# Design review: a nanobody against a Cohaesibacter FluMu domain protein

The target was a Mu-like prophage FluMu N-terminal domain-containing protein from Cohaesibacter, possibly a single domain of it.

Target sequence: MTDKKTYPVLSAVRHNGTLYKPDDPEHDSITLTEKEANQLLKLKVIGEPAHEDTDEATGSEPSLSDEERKRVIINVLPQLKSDTDLTKAGEPKVSVIEKLVGFDVSADEVKAIWADVQAQSAALKVDPQSE

Starting nanobody: QVQLVESGGGVVQPGRSLRLSCAASGFTGFTPYQGWYRQAPGKQRELVAYILVAAGYTRYADSVKGRFTISRDNSKNTMYLQMNSLKPEDTAVYYCARSKRIYSRRVYWGQGTQVTVSS

Here is the predicted structure of the unmutated complex.
């Protein structure tokens, strides 16, 4: 019995003549037997299979990765108004961030991201946004 | 009362293009998740594309990547779906949708617009 599973691709890998990459939407996952997958898992070229049950319950979207969540949060920060959207400490209000992004965020992750962005803005002075 | 109205559907030959529009009215708050779904006869409704509006993040179903493009005109509160290289498999009722949460069961739906791709 040669059952196959679908694994997310973490690094570029060529398999049976096909190049798989995490940034190629047609080849960002790869279907392998467990034997084929074991070595690639050890090398961290592929990841554990995604949770197959979490995003299908209501027609919901697949979960955002931690990296995608961070990018989404960073991209909304320039929209914050200093007089209404920041805490007394001058940090983004979690409730405002959650309204803009459409998912829950923690105070700790907002604080860390804000500190990184503020440090970059102070260094550049011309553009607090990426680009 | 919130309202989403799709337009731009029709009957076209394979390989042709259509542009769908979704006009929104009556929303009193921001809806960060906006997207297009479709439902063919006898099939479950499936995602086509969505945008997280504030961040400008977009995502597409594998079956439409490279052919379809979601966009918005913020000044008109209108969302678009440009559908190029249409195939018979794209035949469906297309719905626009909005939600305050990316994983919400509370989704605002339009009435739908029919797209038929047939030779």
């Amino acid at each position: 019995m040669t059952d196959k599973k679908t694994y997310p691709v973490l690094s570029a890998v060529r398999h049976n003549g096909t190049l798989y990459k995490p940034d190629d939407p047609e080849h960002d996952s790869i279907t392998l037997t467990e034997k084929e997958a074991n070595q690639l898992l050890k090398l961290k070229v592929i990841g554990e299979p995604a949770h197959e049950d979490t995003d299908e319950a209501t027609g919901s979207e697949p979960s955002l990765s931690d990296e995608e969540r961070k990018r989404v949060i960073i991209n909304v920060l320039p929209q914050l108004k200093s007089d209404t959207d920041l805490t007394k400490a001058g940090e983004p209000k979690v409730s405002v961030i959650e309204k803009l992004v459409g998912f829950d965020v923690s105070a700790d992750e907002v604080k860390a991201i804000w500190a990184d962005v503020q440090a970059q803005s102070a260094a550049l002075k011309v553009d607090p946004q990426s680009e | 009362q919130v309202q989403l109205v799709e337009s731009g559907g029709g009957v076209v030959q394979p390989g042709r293009s259509l542009r769908l529009s979704c006009a929104a009215s009556g929303f009193t708050g921001f809806t960060p998740y906006q997207g297009w779904y479709r439902q063919a006869p006898g099939k479950q409704r499936e995602l086509v594309a969505y945008i997280l509006v504030a961040a400008g993040y977009t995502r597409y179903a594998d079956s439409v990547k490279g052919r379809f493009t979601i966009s918005r005109d913020n000044s008109k509160n209108t969302m678009y779906l440009q559908m190029n290289s249409l195939k018979p498999e794209d035949t469906a009722v297309y719905y626009c949708a909005r939600s305050k949460r990316i994983y919400s069961r509370r989704v605002y739906w339009g009435q739908g617009t029919q797209v038929t791709v047939s030779s």

Numbering is sequential along each chain, with no antibody scheme applied. The starting site comprised the target's Glu61–Leu64 loop, a helix face from Glu68 to Gln79, and the Leu100–Asp104 segment.

All structures and outcomes here were computed, and none was measured. Every swap was made in the binder, and each mutant was compared with the best design so far, called the working design.

## 1. Tyr103Phe and Ser104Asp

With Tyr103Phe and Ser104Asp, affinity was predicted to stay about the same. Tyr103 had rested on target Ser63 and hydrogen-bonded to the Leu64 backbone. In a shifted pose, phenylalanine, which lacks the hydroxyl, met target Pro62 instead. Position 104 made no steady contact either way. Neither swap was kept.

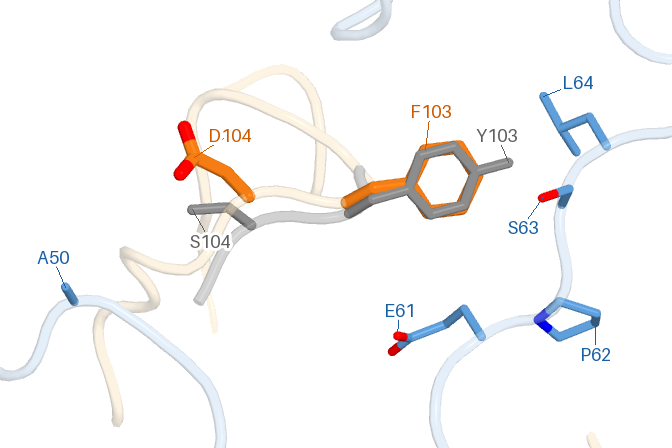
Tyr103Phe and Ser104Asp near target Pro62, Ser63 and Leu64 (blue), with old side chains (gray) laid onto the new pose beside their replacements (orange). Dashes in these pictures mark polar contacts in a single prediction; the text counts only contacts that most of the models share.

## 2. Pro32Lys and Ala54Lys

Taken together, Pro32Lys and Ala54Lys appeared to strongly disfavor modelled binding. Pro32 had lain against target Val101 and Gly102, while Ala54 touched target Leu100 and bonded through its backbone to Gln79. Long, charged lysines may have fitted this largely nonpolar patch poorly, but the mutant could not be placed reliably. Both were dropped.

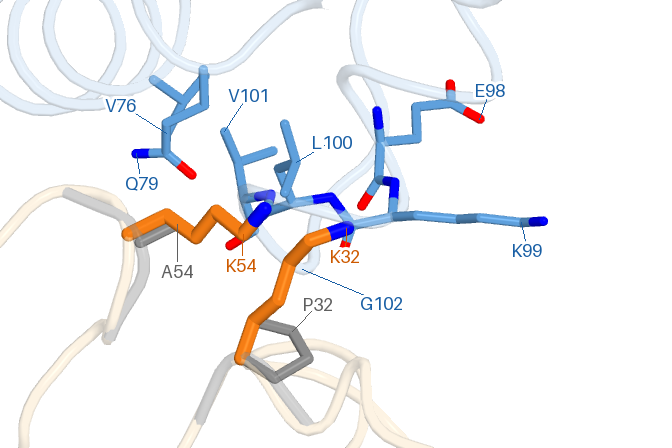
Pro32Lys and Ala54Lys laid onto the earlier pose, near target Gln79, Leu100, Val101 and Gly102.

## 3. Tyr57Lys and Tyr103Leu

The binder with Tyr57Lys and Tyr103Leu was predicted to fall far short of the working design and was discarded. Tyr57 had covered target Leu64, Glu68 and Val72 and hydrogen-bonded to Glu68. Lysine could complement that acid but offers no flat ring, and leucine cannot reproduce Tyr103's side-chain hydrogen bond. With no dependable pose, these explanations remained tentative.

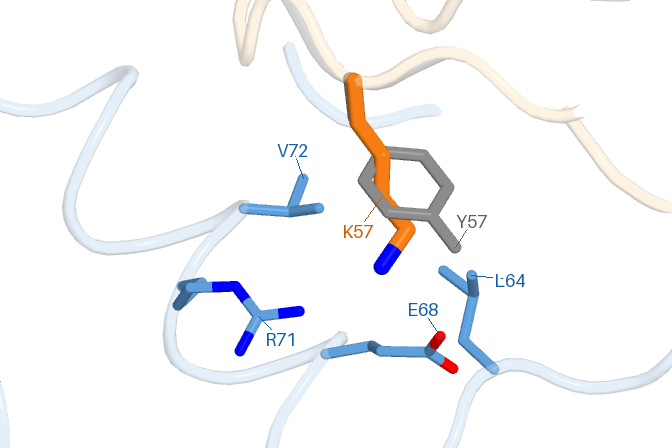
Tyr57Lys laid onto the earlier pose, near target Leu64, Glu68, Arg71 and Val72.

## 4. Tyr50Leu and Tyr103Leu

This mutant combined Tyr50Leu and Tyr103Leu. Relative to the working design, its predicted affinity was lowered. The swaps removed rings that had met target Glu61 and Ser63, respectively, and left the pose uncertain. Tyr103Leu was a suspect shared with the previous mutant, but it had not been tested alone. The starting design stayed.

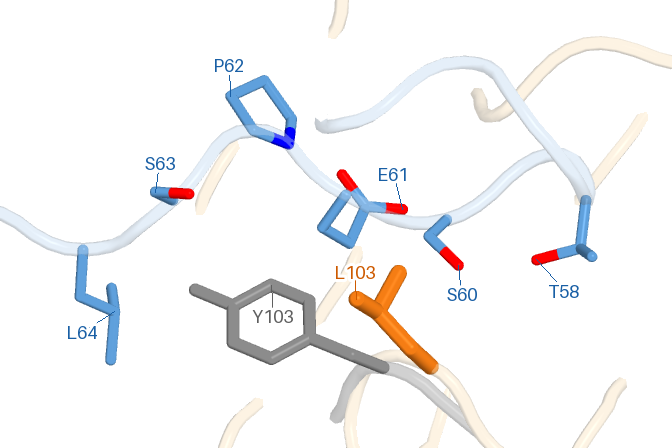
Tyr103Leu laid onto the earlier pose, beside the target's Ser60–Leu64 loop.

## 5. Arg106Asn

With Arg106Asn introduced, predicted affinity rose. In CDR3, arginine had found no steady partner, and asparagine only grazed target Thr6, Ser29 and Ala50. Such light contacts did not explain the gain, though a shorter, neutral side chain may have been easier to accommodate. This became the working design.

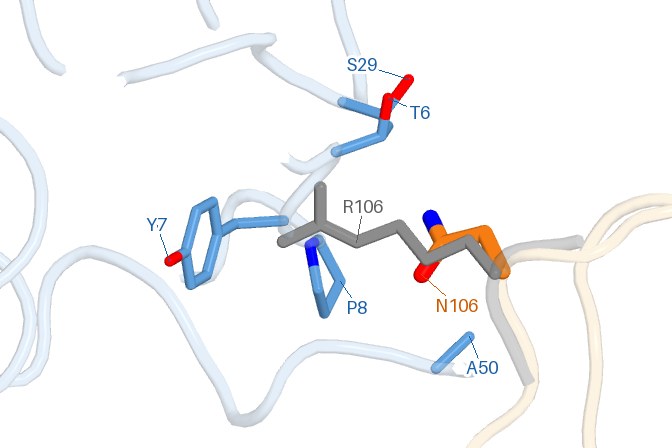
Arg106Asn near target Thr6, Ser29 and Ala50, with the old binder laid onto the new pose.

## 6. Lys100His and Ile102Met

Calculations indicated that Lys100His with Ile102Met favored complex formation. Lys100 had bonded to the target's Pro22 backbone and formed a salt bridge with Asp28, whereas histidine lay against target Pro8 and Leu10. Methionine preserved isoleucine's packing on target Leu64 and Phe103 and its backbone bond to Gly102. The pose shifted, bringing binder Val2 and Thr28 to target Glu48, so the benefit may have been distributed. Both swaps were kept.

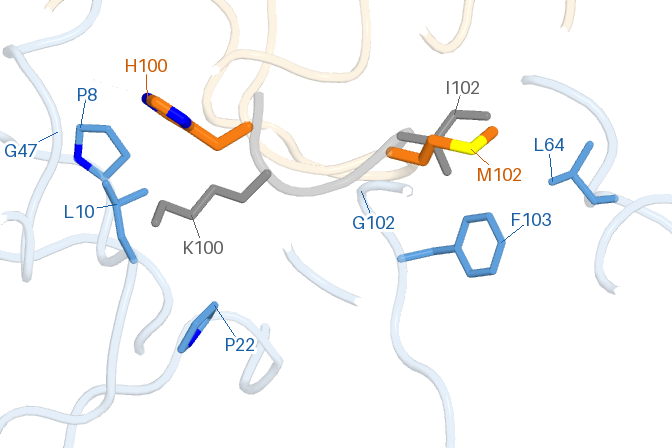
Lys100His and Ile102Met with target Pro8, Leu10, Pro22, Leu64 and Phe103.

## 7. Arg101Val and Arg105Thr

Given Arg101Val and Arg105Thr, affinity was expected to decrease sharply. Arg101 had formed a salt bridge with target Asp104 and leaned on Pro22 and Phe103. In the altered pose, valine scarcely reached target Gly102. Position 105 went from no steady contact to brushing target Ala50, making the loss of Arg101 the likelier cause. Neither swap was retained.

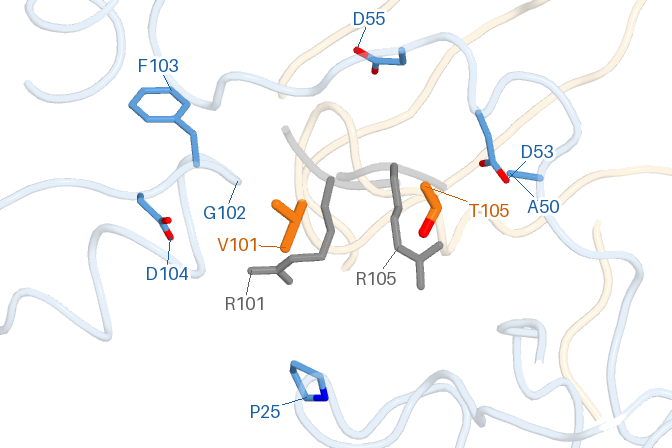
Arg101Val and Arg105Thr with target Ala50, Gly102, Phe103 and Asp104.

## 8. Arg105Tyr and Tyr108Ile

As a pair, Arg105Tyr and Tyr108Ile appeared to favor modelled binding. Unlike the unengaged arginine, Tyr105 lay along target His51, Glu52, Asp55, Glu56 and Ala57, plausibly giving this loop a broad surface to settle on. Position 108 left target Glu48 and Ala50 for Leu10, a natural partner for isoleucine. As the pose moved, binder Gln1 and Val2 also met target Leu10. Both swaps were carried forward.

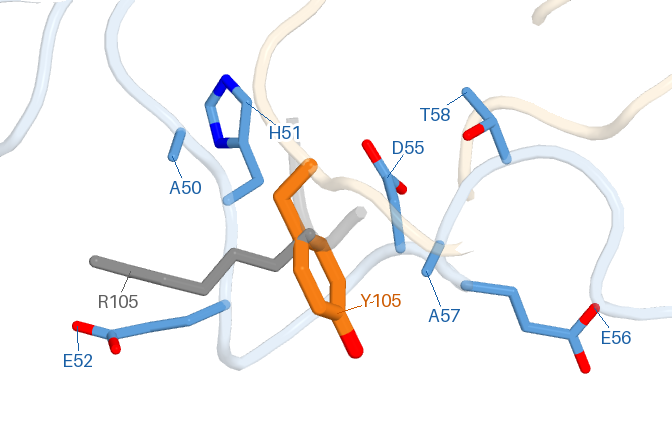
Arg105Tyr beside target His51, Glu52, Asp55, Glu56 and Ala57.

## 9. His100Lys and Tyr105Arg

The binder with the reversions His100Lys and Tyr105Arg was predicted to underperform the working design. Histidine by now bonded to the target's Pro22 backbone and nestled against Asp23, Pro25 and Asp28. Lysine kept only the bond. Arginine gave up tyrosine's loop packing for faint contact with target Thr6 and Ala50. Positive charge seemed a poor substitute for packing even near these acids, and both reversions were dropped.

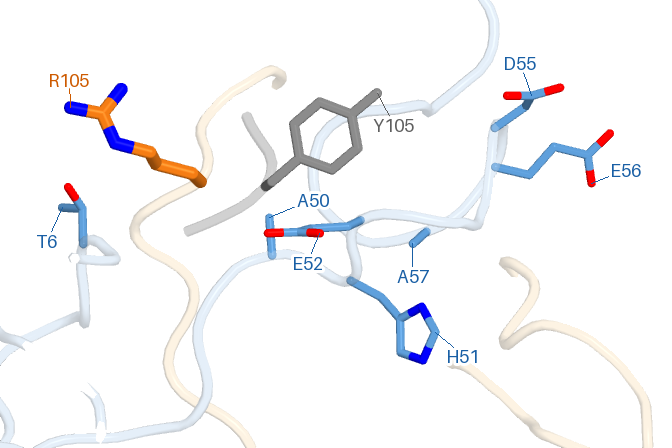
Tyr105Arg with target Thr6, Ala50, Glu52 and Asp55.

## 10. Phe30Tyr and Thr31Tyr

The next swaps were Phe30Tyr and Thr31Tyr, in CDR1. Relative to the working design, computed affinity was raised. Tyr30 kept the ring contact with target Leu100, hydrogen-bonded to its backbone and reached Lys99. Where threonine had lacked a steady partner, the longer Tyr31 bonded to target Asp23 and the Pro22 backbone. Binder framework residues Gln44 and Arg45 also engaged target Thr54 and Asp55. Both swaps were adopted.

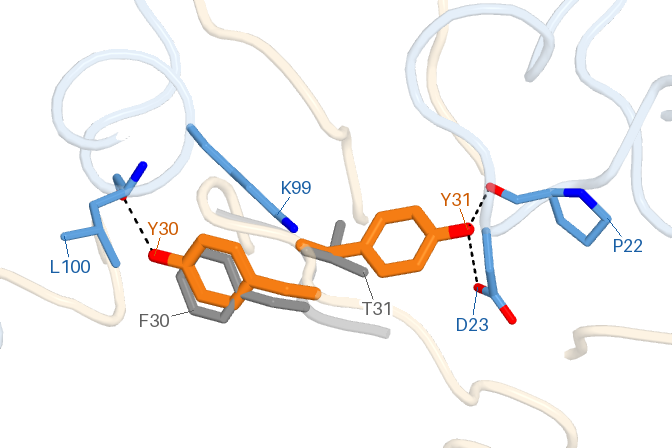
Phe30Tyr and Thr31Tyr with target Pro22, Asp23, Lys99 and Leu100.

## 11. Ser99Met

With Ser99Met introduced, predicted affinity fell steeply. Serine, at the start of CDR3, had only skimmed target Thr58, and methionine made no steady contact. However, binder Thr28, Gly29 and Tyr31 lost hydrogen bonds to target Asp23, suggesting that the added bulk disturbed CDR1. Serine stayed.

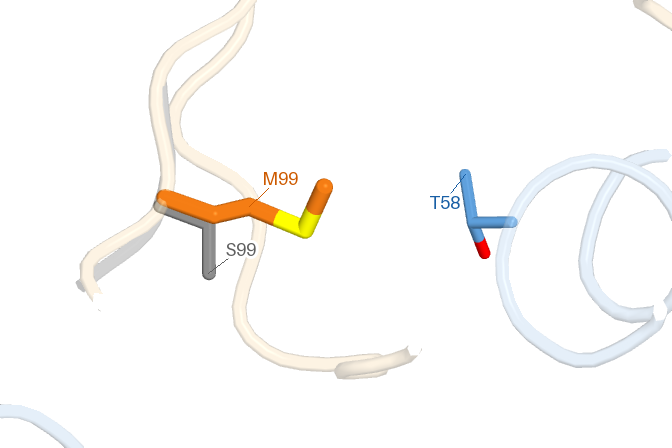
Ser99Met with target Thr58.

## 12. Tyr31Val and Tyr33Leu

Calculations indicated that Tyr31Val with Tyr33Leu strongly disfavored complex formation. Tyr31's bonds to target Pro22 and Asp23 disappeared, as did Tyr33's contact with target Thr58. Neither replacement held on to the target, presumably for want of reach and a hydroxyl. Binder Arg45 also lost its salt bridge to target Asp55. Both tyrosines were retained.

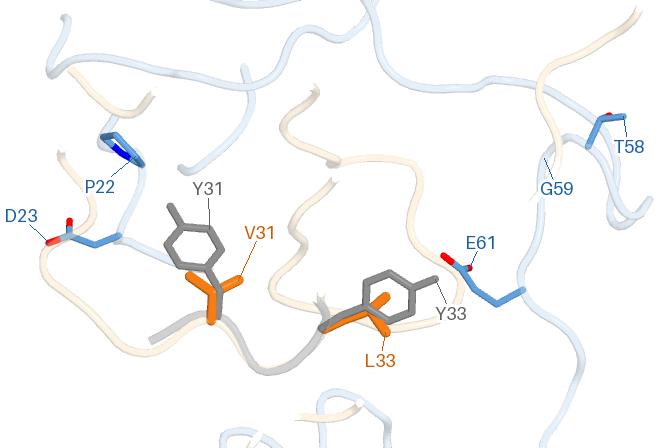
Tyr31Val and Tyr33Leu with target Pro22, Asp23 and Thr58.

## 13. Arg59Tyr and His100Arg

With Arg59Tyr and His100Arg, affinity was expected to decrease. In CDR2, tyrosine still touched target Pro62 but lost Arg59's bond to that backbone and its salt bridge to target Glu68. Arg100 gained a salt bridge to target Asp28, while contacts with Asp23 thinned. The new charge pair apparently did not repay the losses, and the mutant was set aside.

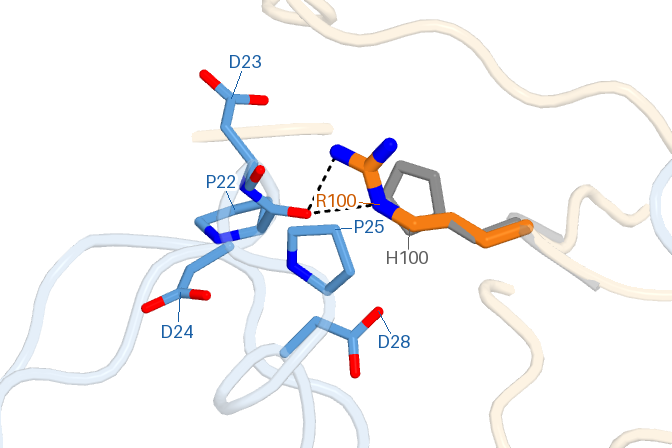
His100Arg with target Pro22, Asp23, Pro25 and Asp28.

## 14. Leu52Val and Asn106Ser

Taken together, Leu52Val and Asn106Ser appeared to weaken modelled binding greatly. Position 52 exchanged target Val72 for Val101. Asn106 had by this stage settled against target Pro8 and Ser29, bonding to both the side chain and backbone of Asp28, while serine reached only Asp28. Either shortening could have loosened the fit, and the framework contacts with target Thr54 and Asp55 also vanished. Neither swap was kept.

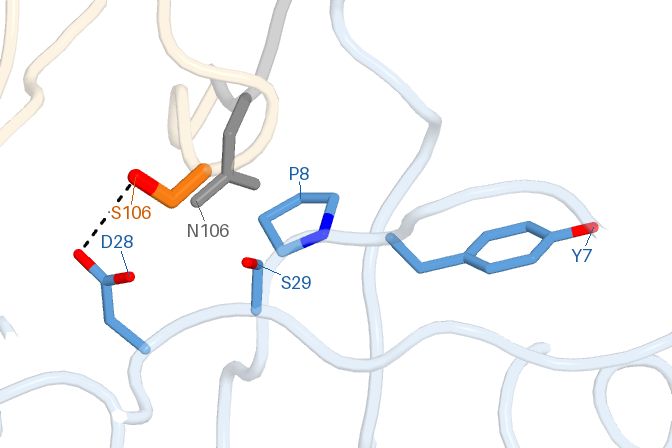
Asn106Ser with target Tyr7, Pro8, Asp28 and Ser29.

## 15. Tyr30Phe and Asn106Arg

The binder with Tyr30Phe and Asn106Arg was predicted to trail the working design by a wide margin. Phenylalanine stayed on target Leu100 but lost the hydrogen bond and the Lys99 contact. Arginine formed a salt bridge with target Asp28, yet gave up that residue's backbone and Pro8. The framework again released target Thr54 and Asp55. The two effects could not be separated, and both swaps were dropped.

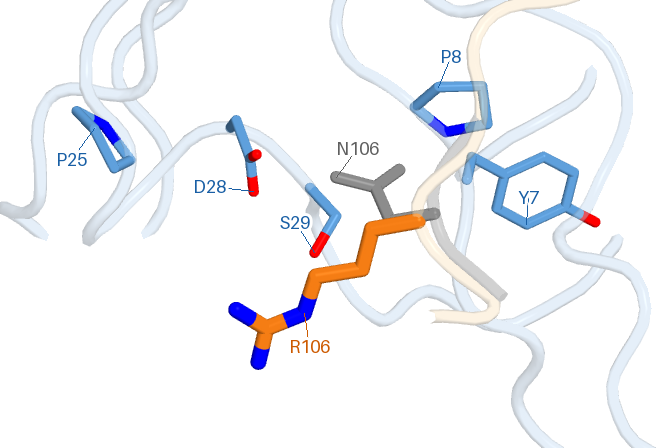
Asn106Arg with target Pro8, Pro25, Asp28 and Ser29.

## The resulting design and the target's preferences

The best design was mutant 10, predicted to bind far better than the start, with a confidently modelled interface. It carried Phe30Tyr, Thr31Tyr, Lys100His, Ile102Met, Arg105Tyr, Arg106Asn and Tyr108Ile.

Final sequence: QVQLVESGGGVVQPGRSLRLSCAASGFTGYYPYQGWYRQAPGKQRELVAYILVAAGYTRYADSVKGRFTISRDNSKNTMYLQMNSLKPEDTAVYYCARSHRMYSYNVIWGQGTQVTVSS

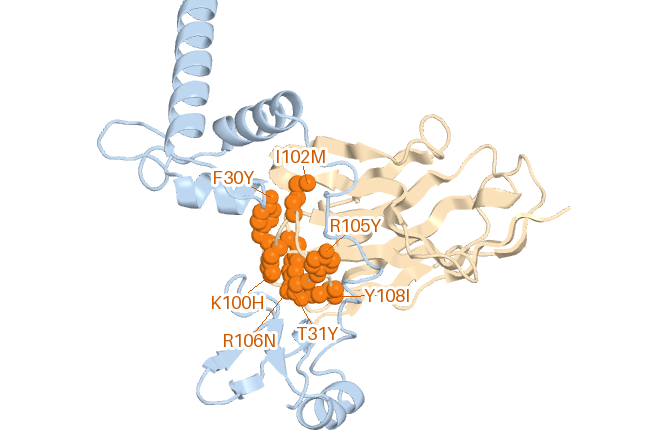
The final complex, with the target pale blue, the binder pale orange and side chains that differ from the start as orange spheres.

Around the original site, the predictions favored nonpolar packing edged with polar bonds. Binder Leu52 and Tyr57 covered target Val72, and binder Met102 and Tyr103 met target Leu64 and Phe103. Binder Arg59 and Arg101 supplied positive charges for target Glu68 and Asp104, while binder Tyr30 offered a ring and a hydroxyl to target Leu100.

Beyond it, they favored polar rings at binder positions 31 and 100 for the target's Pro22–Asp28 loop, and tyrosine at 105 for its Ala50–Ala57 loop. A neutral amide at binder position 106 suited target Asp28, and an aliphatic side chain at 108 suited target Leu10. Among the kept swaps, only Arg106Asn was tested alone, so the others were supported as pairs.

The predictions argued against methionine in place of the small Ser99, lysines at binder positions 32 and 54 together, and aliphatic replacements for the tyrosines that remained at the interface. They also discouraged adding positive charge at 100, 105 or 106 simply because the target is acidic, since close packing and well-placed hydrogen bonds appeared to matter more there.